# Substitutions in a nanobody against a DUF2703 domain-containing protein

Our target was a DUF2703 domain-containing protein: MKVRFFYSEDCPSHDEALERLRKVMGEEGIRDEIEVVRVDSSEDAEKLKFIGSPTLLINGRDIDPPTNPYYALTCRAYRLEDGRISPLPSETMIRKAIRKAAAEGS

The starting nanobody, numbered sequentially along its chain, was: QVQLQESGGGLVQAGDSLRLSCAASGRTFSRLMMGWFRQAPGKEREFVAASASSDIYADSVKGRFTISRNNAKNTVYLQMNSLKPEDTAVYYCVASKEFDFYVNPGGDGYEYWGQGTQVTVSS

A model of the two together, with the target as the first chain:
């Protein structure tokens, strides 16, 4: 599966998010490489359709798809399963996205 | 430092609409996430809406309120339709680089707060 990780240097949570992504991938037996992309400008955010740091795409699909996306060089808010708004995706959210992608490819 | 300036509050009748605005000034505000909280007399402060990676709403306002933003002006708007007496509160603009809170009950820990604008909805 194709795993892409987009981030902005200005948002402090991206290192923890990448570590979490790697952890869950390992637990699920996914050995694919992560393409890590730094987004440095508002122009790049527009070109890449970047909606905030961090963004995780699995097979081109956002793990928490936005309903009304806004492209900007900004930090992200994830809507977690327990009603929390967090700068980080949960392990559950990442695992669900990985398992969905694995099921579709089998 | 960051300053948030709210406008658009007032007295309206139930069923009316009202639009709040909040402009942020200071360095690097094109990169802030912005939103709204409110506090009615004698009640705890509660989350209303946030404009982040996507729009987030409290259940009590979902479908009636719409948040939007203009990043070039670093301004967030709250369109409030079908207003009810229960919406009477001081509405606070909030901004932060990152949001981390539970929607219910309302959170705290935001970096910047406005002074608030009064919205009063008469029956």
């Amino acid at each position: 599966m194709k795993v892409r990780f987009f981030y902005s240097e200005d948002c402090p949570s991206h290192d923890e998010a990448l570590e979490r992504l790697r952890k869950v991938m390992g637990e699920e037996g996914i050995r694919d490489e992560i393409e890590v992309v730094r987004v440095d400008s508002s122009e790049d955010a527009e070109k890449l359709k970047f909606i905030g740091s961090p963004t995780l795409l699995i097979n081109g699909r956002d793990i928490d798809p936005p309903t009304n996306p806004y492209y900007a060089l900004t930090c992200r808010a994830y809507r977690l399963e327990d009603g929390r708004i967090s700068p980080l995706p949960s392990e559950t959210m990442i695992r669900k996205a990985i398992r969905k992608a694995a099921a579709e490819g089998s | 430092q960051v300053q948030l300036q709210e406008s658009g509050g007032g007295l309206v009748q139930a069923g009316d609409s009202l639009r709040l605005s909040c402009a942020a000034s200071g360095r690097t505000f094109s990169r802030l996430m912005m939103g709204w909280f409110r506090q009615a007399p004698g009640k705890e402060r509660e989350f209303v809406a946030a404009s982040a990676s996507s729009d987030i709403y409290a259940d009590s306002v979902k479908g009636r309120f719409t948040i939007s933003r203009n990043n070039a002006k670093n301004t967030v708007y709250l369109q409030m339709n079908s207003l009810k007496p229960e919406d009477t509160a001081v509405y606070y603009c909030v901004a932060s680089k990152e949001f981390d809170f539970y929607v219910n009950p309302g959170g705290d820990g935001y970096e910047y707060w406005g002074q608030g604008t009064q919205v009063t909805v008469s029956s």

Every structure and binding verdict here was predicted by computer, and none was measured.

## 1. Positions 97, 98 and 99

We began in the binder's CDR3, with K to R at position 97, E to L at 98 and F to L at 99. This mutant scored far below the starting sequence and had no reliable pose. K97 had hydrogen-bonded to the backbone of target D10, and E98 to target S13. Leucine's side chain cannot hydrogen-bond, which may have contributed.

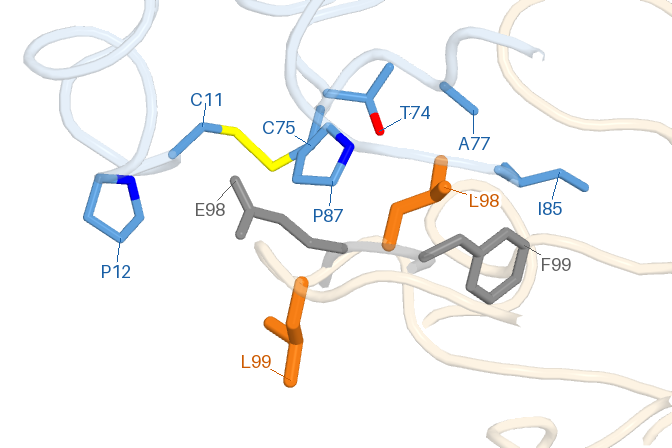
E to L at 98 and F to L at 99 near target P12, C75 and P87, with old side chains gray, new ones orange and target residues blue. The close-ups each come from a single predicted structure, whose polar contacts are dashed; the text follows the consensus of the predictions, so the two can differ.

## 2. Positions 33 and 101

Next came M to L at position 33 in CDR1 and F to P at 101 in CDR3. The predicted effect was strongly negative, leaving the pose uncertain. M33 had rested against target C75 and R76, while F101 paired backbones with target I85. Proline lacks an amide hydrogen and could have disrupted that pairing.

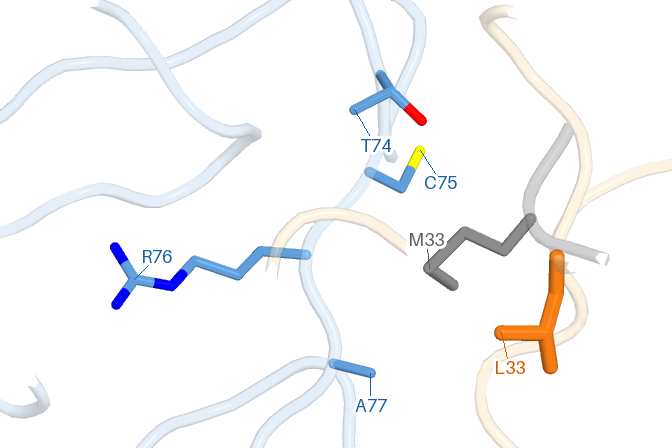
M to L at 33, with target T74, C75, R76 and A77.

## 3. Positions 54, 100 and 101

With S to G at position 54 in CDR2, D to S at 100 and F to L at 101, the nanobody was much less likely to bind, by the model. No dependable pose emerged. S54 had only grazed the target, but D100 had formed a salt bridge with target R84, which neutral serine cannot do.

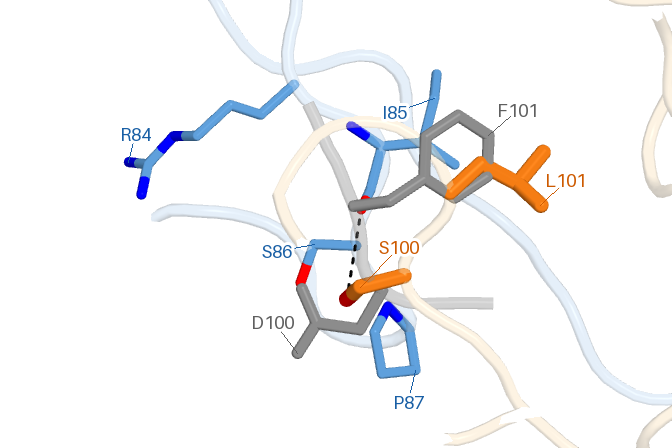
D to S at 100 and F to L at 101, beside target R84 and I85.

## 4. Positions 97 and 100

Pairing K to R at position 97 with D to S at 100 also scored far below the parent sequence. The pose was unresolved. Arginine preserved the charge at 97, so the missing acid opposite target R84 was a plausible cause, though the bulkier arginine could have mattered too.

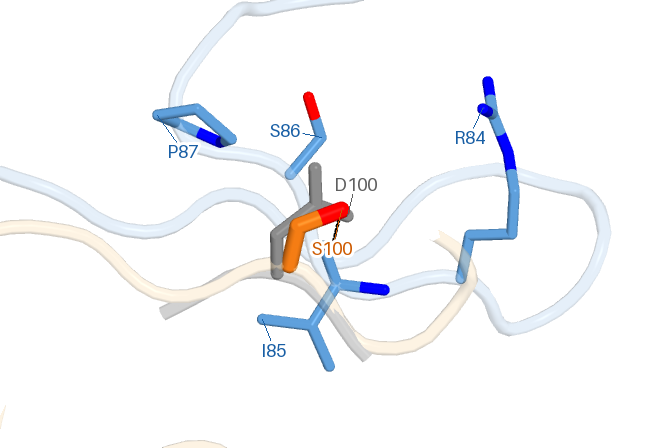
D to S at 100, with target R84 and P87.

## 5. Positions 52 and 99

Then we had A to S at position 52 in CDR2 and F to I at 99. This mutant was more likely to bind, by the model, and became the parent sequence. F99 had hardly reached the target, whereas I99 nestled against target A77 and I85, suggesting that a compact hydrophobic group suited that patch. S52 made only glancing contact.

Elsewhere, binder S53 gained a backbone hydrogen bond with target T67, and binder R31 lost its salt bridge to target D10. The credit could not be divided between the substitutions.

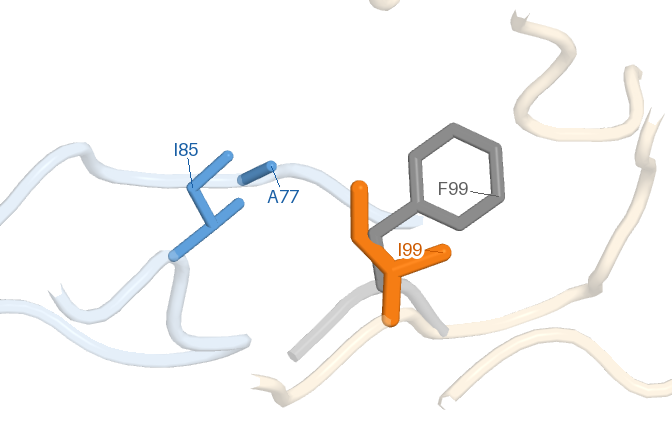
F to I at 99, with target A77 and I85.

## 6. Positions 32 and 33

In CDR1, L to N at position 32 and M to I at 33 had a large negative predicted effect. The model found no convincing pose. M33 had lain against target C75, R76 and A77. L32 had no stable target contact, so any harm there may have come through the loop's shape.

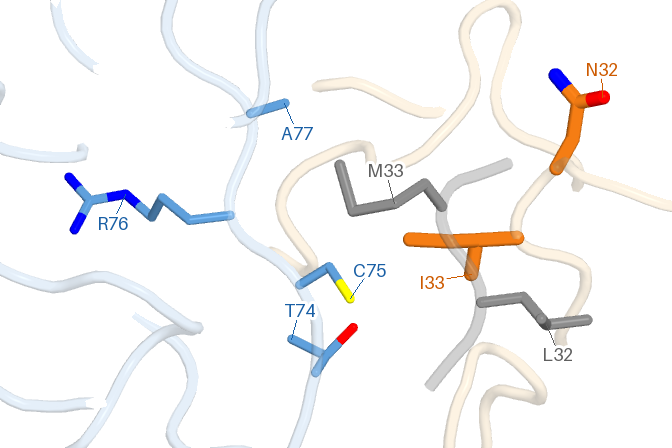
M to I at 33 and L to N at 32, near target C75, R76 and A77.

## 7. Positions 32, 101 and 105

A mutant combining L to N at position 32, F to L at 101 and P to W at 105 scored far below the parent sequence. Its placement was uncertain. Of the original residues, only F101 had steadily touched the target, at I85. The other substitutions might have unsettled the binder's loops.

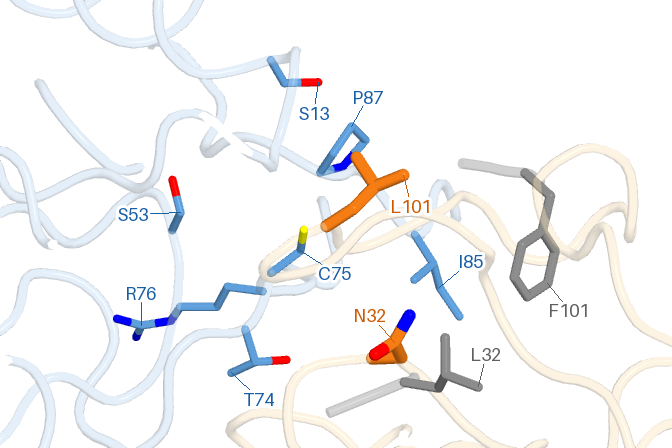
F to L at 101 and L to N at 32, laid onto the parent's pose, with target C75, R76 and I85.

## 8. Positions 55 and 102

The model judged D to P at position 55 in CDR2, with Y to K at 102 in CDR3, much less likely to bind. It settled on no pose. D55 had hydrogen-bonded to target N68, and Y102 had leaned on target R84. Proline removed the bonding group, and lysine may have been repelled by the arginine.

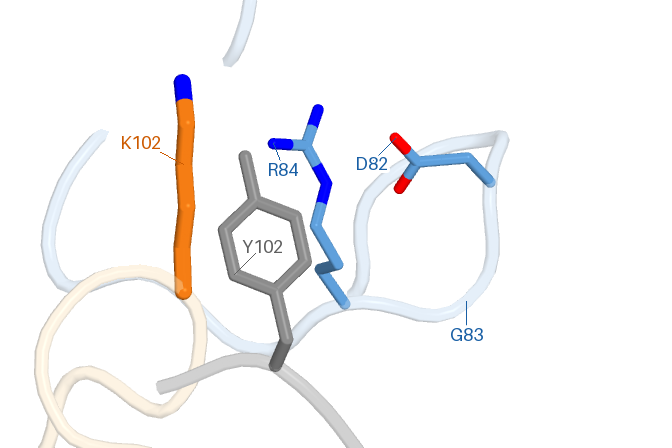
Y to K at 102, with target D82, G83 and R84.

## 9. Positions 55 and 59

For D to E at position 55 and D to R at 59, both in CDR2, the predicted effect was sharply negative. E55 still bonded to target N68, while R59 lost the slight contact that D59 had with target R79. Binder S53 also lost its backbone bonds to target T67 and N68, so the longer acid or the reversed charge may have shifted the loop.

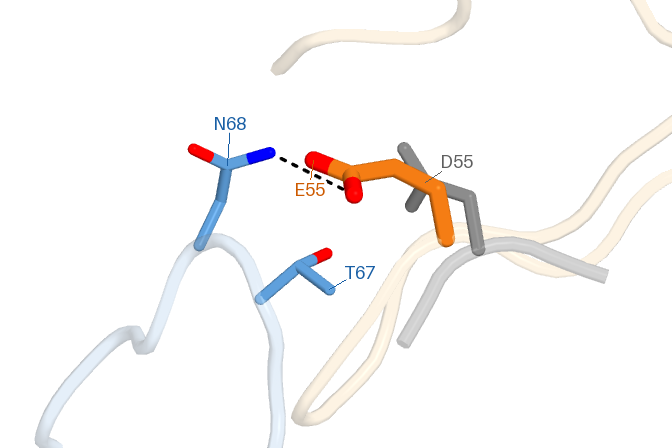
D to E at 55, with target T67 and N68.

## 10. Positions 100 and 103

Back in CDR3, D to R at position 100 and V to I at 103 scored far below the parent sequence, without a trustworthy pose. V103 had packed against target I85 and paired backbones with target G83. Isoleucine was a modest change, whereas R100 replaced the salt bridge to target R84 with a likely repulsion.

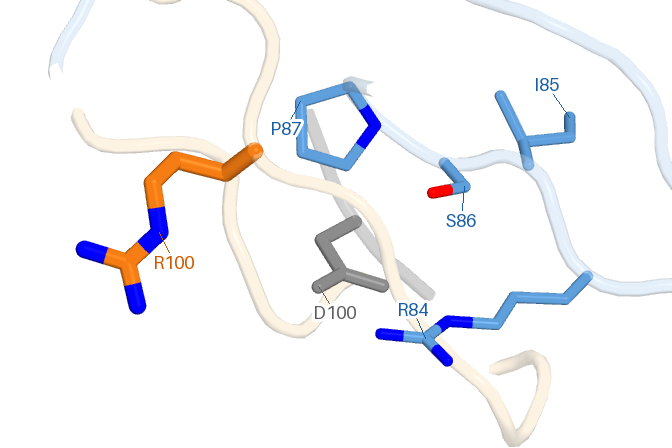
D to R at 100, laid onto the parent's pose, with target R84 and P87.

## 11. Positions 99 and 102

Substituting I to Y at position 99 and Y to K at 102 made binding far less likely, by the model. The pose was again indeterminate. Tyrosine may have been too bulky for the patch at target A77 and I85, and lysine again brought positive charge to the position facing target R84.

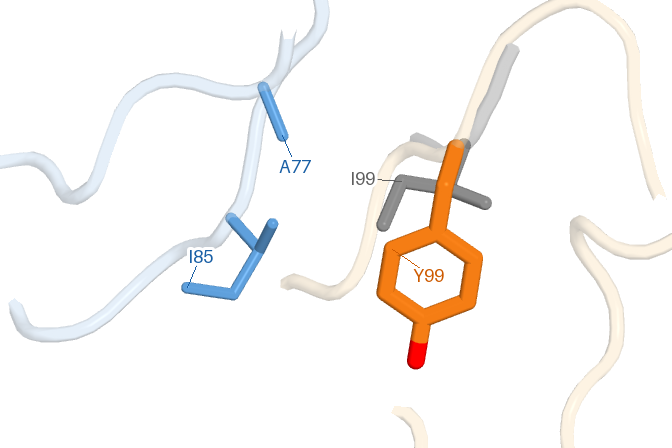
I to Y at 99, with target A77 and I85.

## 12. Positions 33, 55 and 101

Here we had M to I at position 33, D to P at 55 and F to L at 101. The predicted effect was heavily negative. I33 and L101 kept their predecessors' contacts, but P55 lost the bond to target N68, and binder S53 lost its backbone bonds to target T67 and N68. That pointed toward proline disturbing CDR2, without proving it.

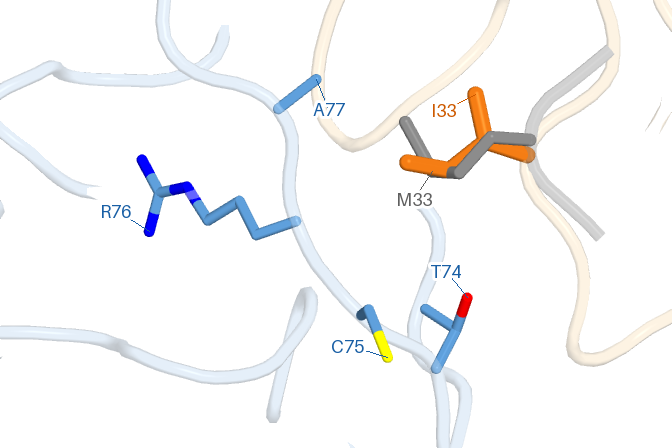
M to I at 33, with target C75, R76 and A77.

## 13. Positions 28, 33 and 53

This mutant carried T to I at position 28 in CDR1, M to I at 33 and S to H at 53. It scored above the parent sequence and took its place. Position 28 had no steady contact before or after, and I33 only brushed the residues that M33 had packed against.

H53 kept serine's backbone bonds, added hydrogen bonds to target D64 and R76, and packed against target P66, R76 and Y78. Binder S52 also gained bonds to target N68 and A77. Histidine's flat, polar ring can both pack and bond, making it the likeliest contributor, although it was never tested alone.

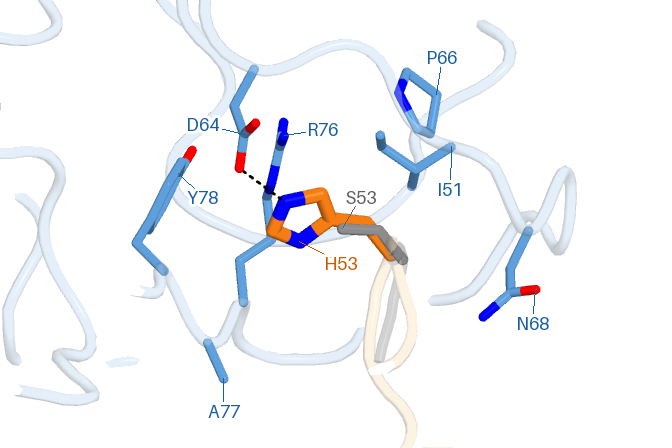
S to H at 53, with target D64, P66, R76 and Y78.

## 14. Positions 31 and 52

With R to L at position 31 and S to V at 52, the score fell far below that of the new parent sequence. No firm pose remained. R31 had contacted target L73 and T74, and S52 had bonded to the backbone of target A77. Valine, branched and lacking a hydroxyl, may have fitted poorly there.

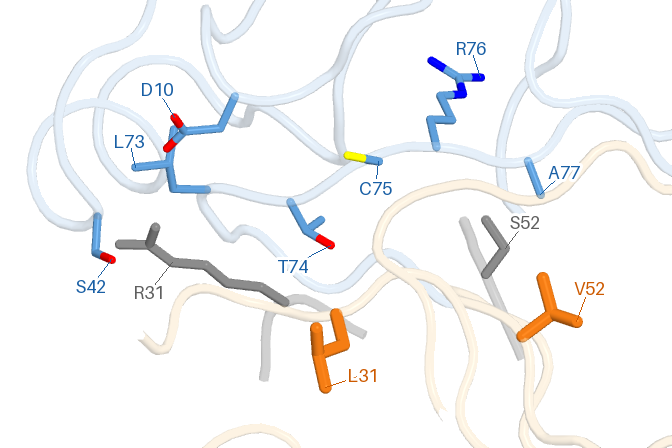
R to L at 31 and S to V at 52, with target L73, T74 and A77.

## 15. Positions 31, 53 and 54

R to N at position 31, H to R at 53 and S to N at 54 together left the nanobody much less likely to bind, by the model. The pose could not be established. Arginine at 53 may have been too long and too positive beside target R76, and N54 could have disturbed serine's bonds to target T67.

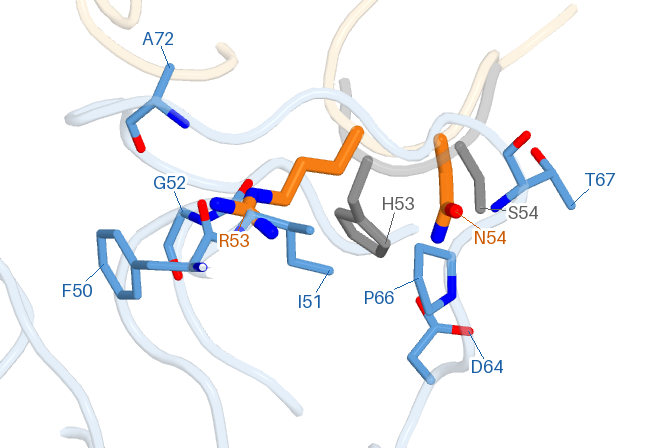
H to R at 53 and S to N at 54, laid onto the parent's pose, with target D64, P66 and T67.

## 16. Positions 31, 53 and 98

The predicted effect of R to N at position 31, H to Q at 53 and E to Y at 98 was strongly negative. N31 kept the backbone bond to target T74 but left L73. Q53 contacted target I51 and Y70, giving up histidine's bonds to D64 and R76. Y98 lost the bond to target S13, and binder D100 lost its salt bridge. Any of these losses could have contributed.

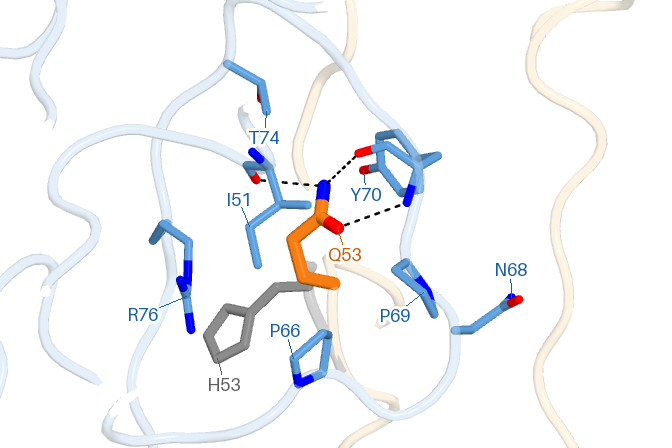
H to Q at 53, with target I51, P66, Y70 and R76.

## 17. Positions 30 and 55

A mutant with S to R at position 30 in CDR1 and D to E at 55 scored far below the parent sequence. R30 gained packing against target Y70, and E55 switched its bond from target N68 to T67. Binder D59 gained a salt bridge to target R79, but binder D100 and V103 lost their bonds to target R84 and G83. The gains apparently did not make up for a loosened CDR3.

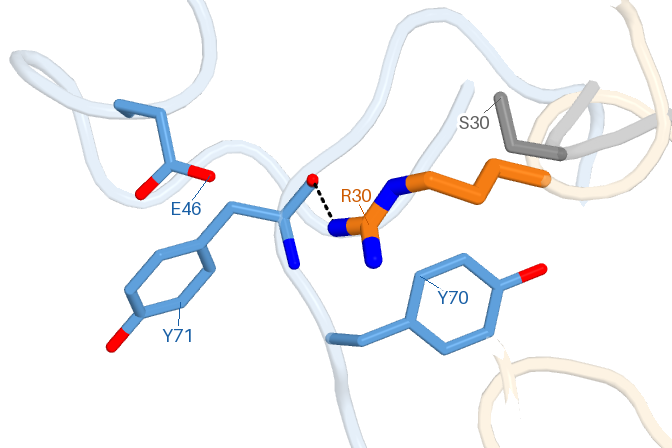
S to R at 30, with target E46, Y70 and Y71.

## What this target wanted from a binder

The best design was mutant 13, which scored far above the start and had a confidently predicted interface: QVQLQESGGGLVQAGDSLRLSCAASGRIFSRLIMGWFRQAPGKEREFVAASSHSDIYADSVKGRFTISRNNAKNTVYLQMNSLKPEDTAVYYCVASKEIDFYVNPGGDGYEYWGQGTQVTVSS

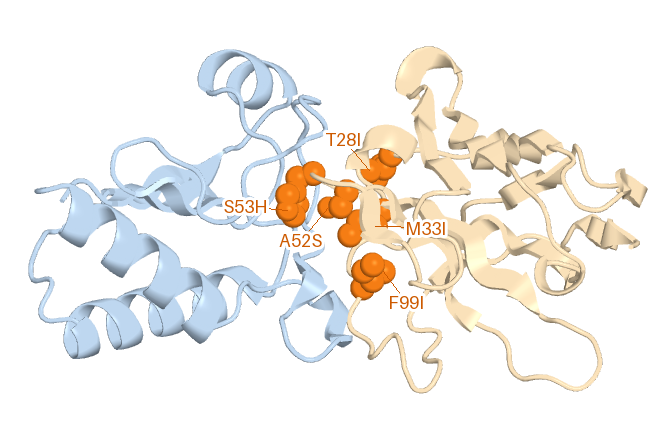
The final complex, with the target pale blue, the binder pale orange and side chains that differ from the start as orange spheres.

The predictions favored two main contact regions. In the binder's CDR2, they favored small polar residues at 52 and 54, histidine at 53 reaching target D64 and R76, and a short acid at 55 for target N68. In CDR3, they favored K97 and E98 bonding to target D10 and S13, a compact hydrophobe at 99 against target A77 and I85, and an acid at 100 with an aromatic at 102 for target R84. Binder F101 and V103 paired backbones with the target's strand, while R31 in CDR1 held target L73 and T74.

The predictions argued against proline at 55 or 101, a longer acid at 55, positive charge facing target R84, and polar replacement of binder L32. Because substitutions always came in groups, each of these preferences remained an inference.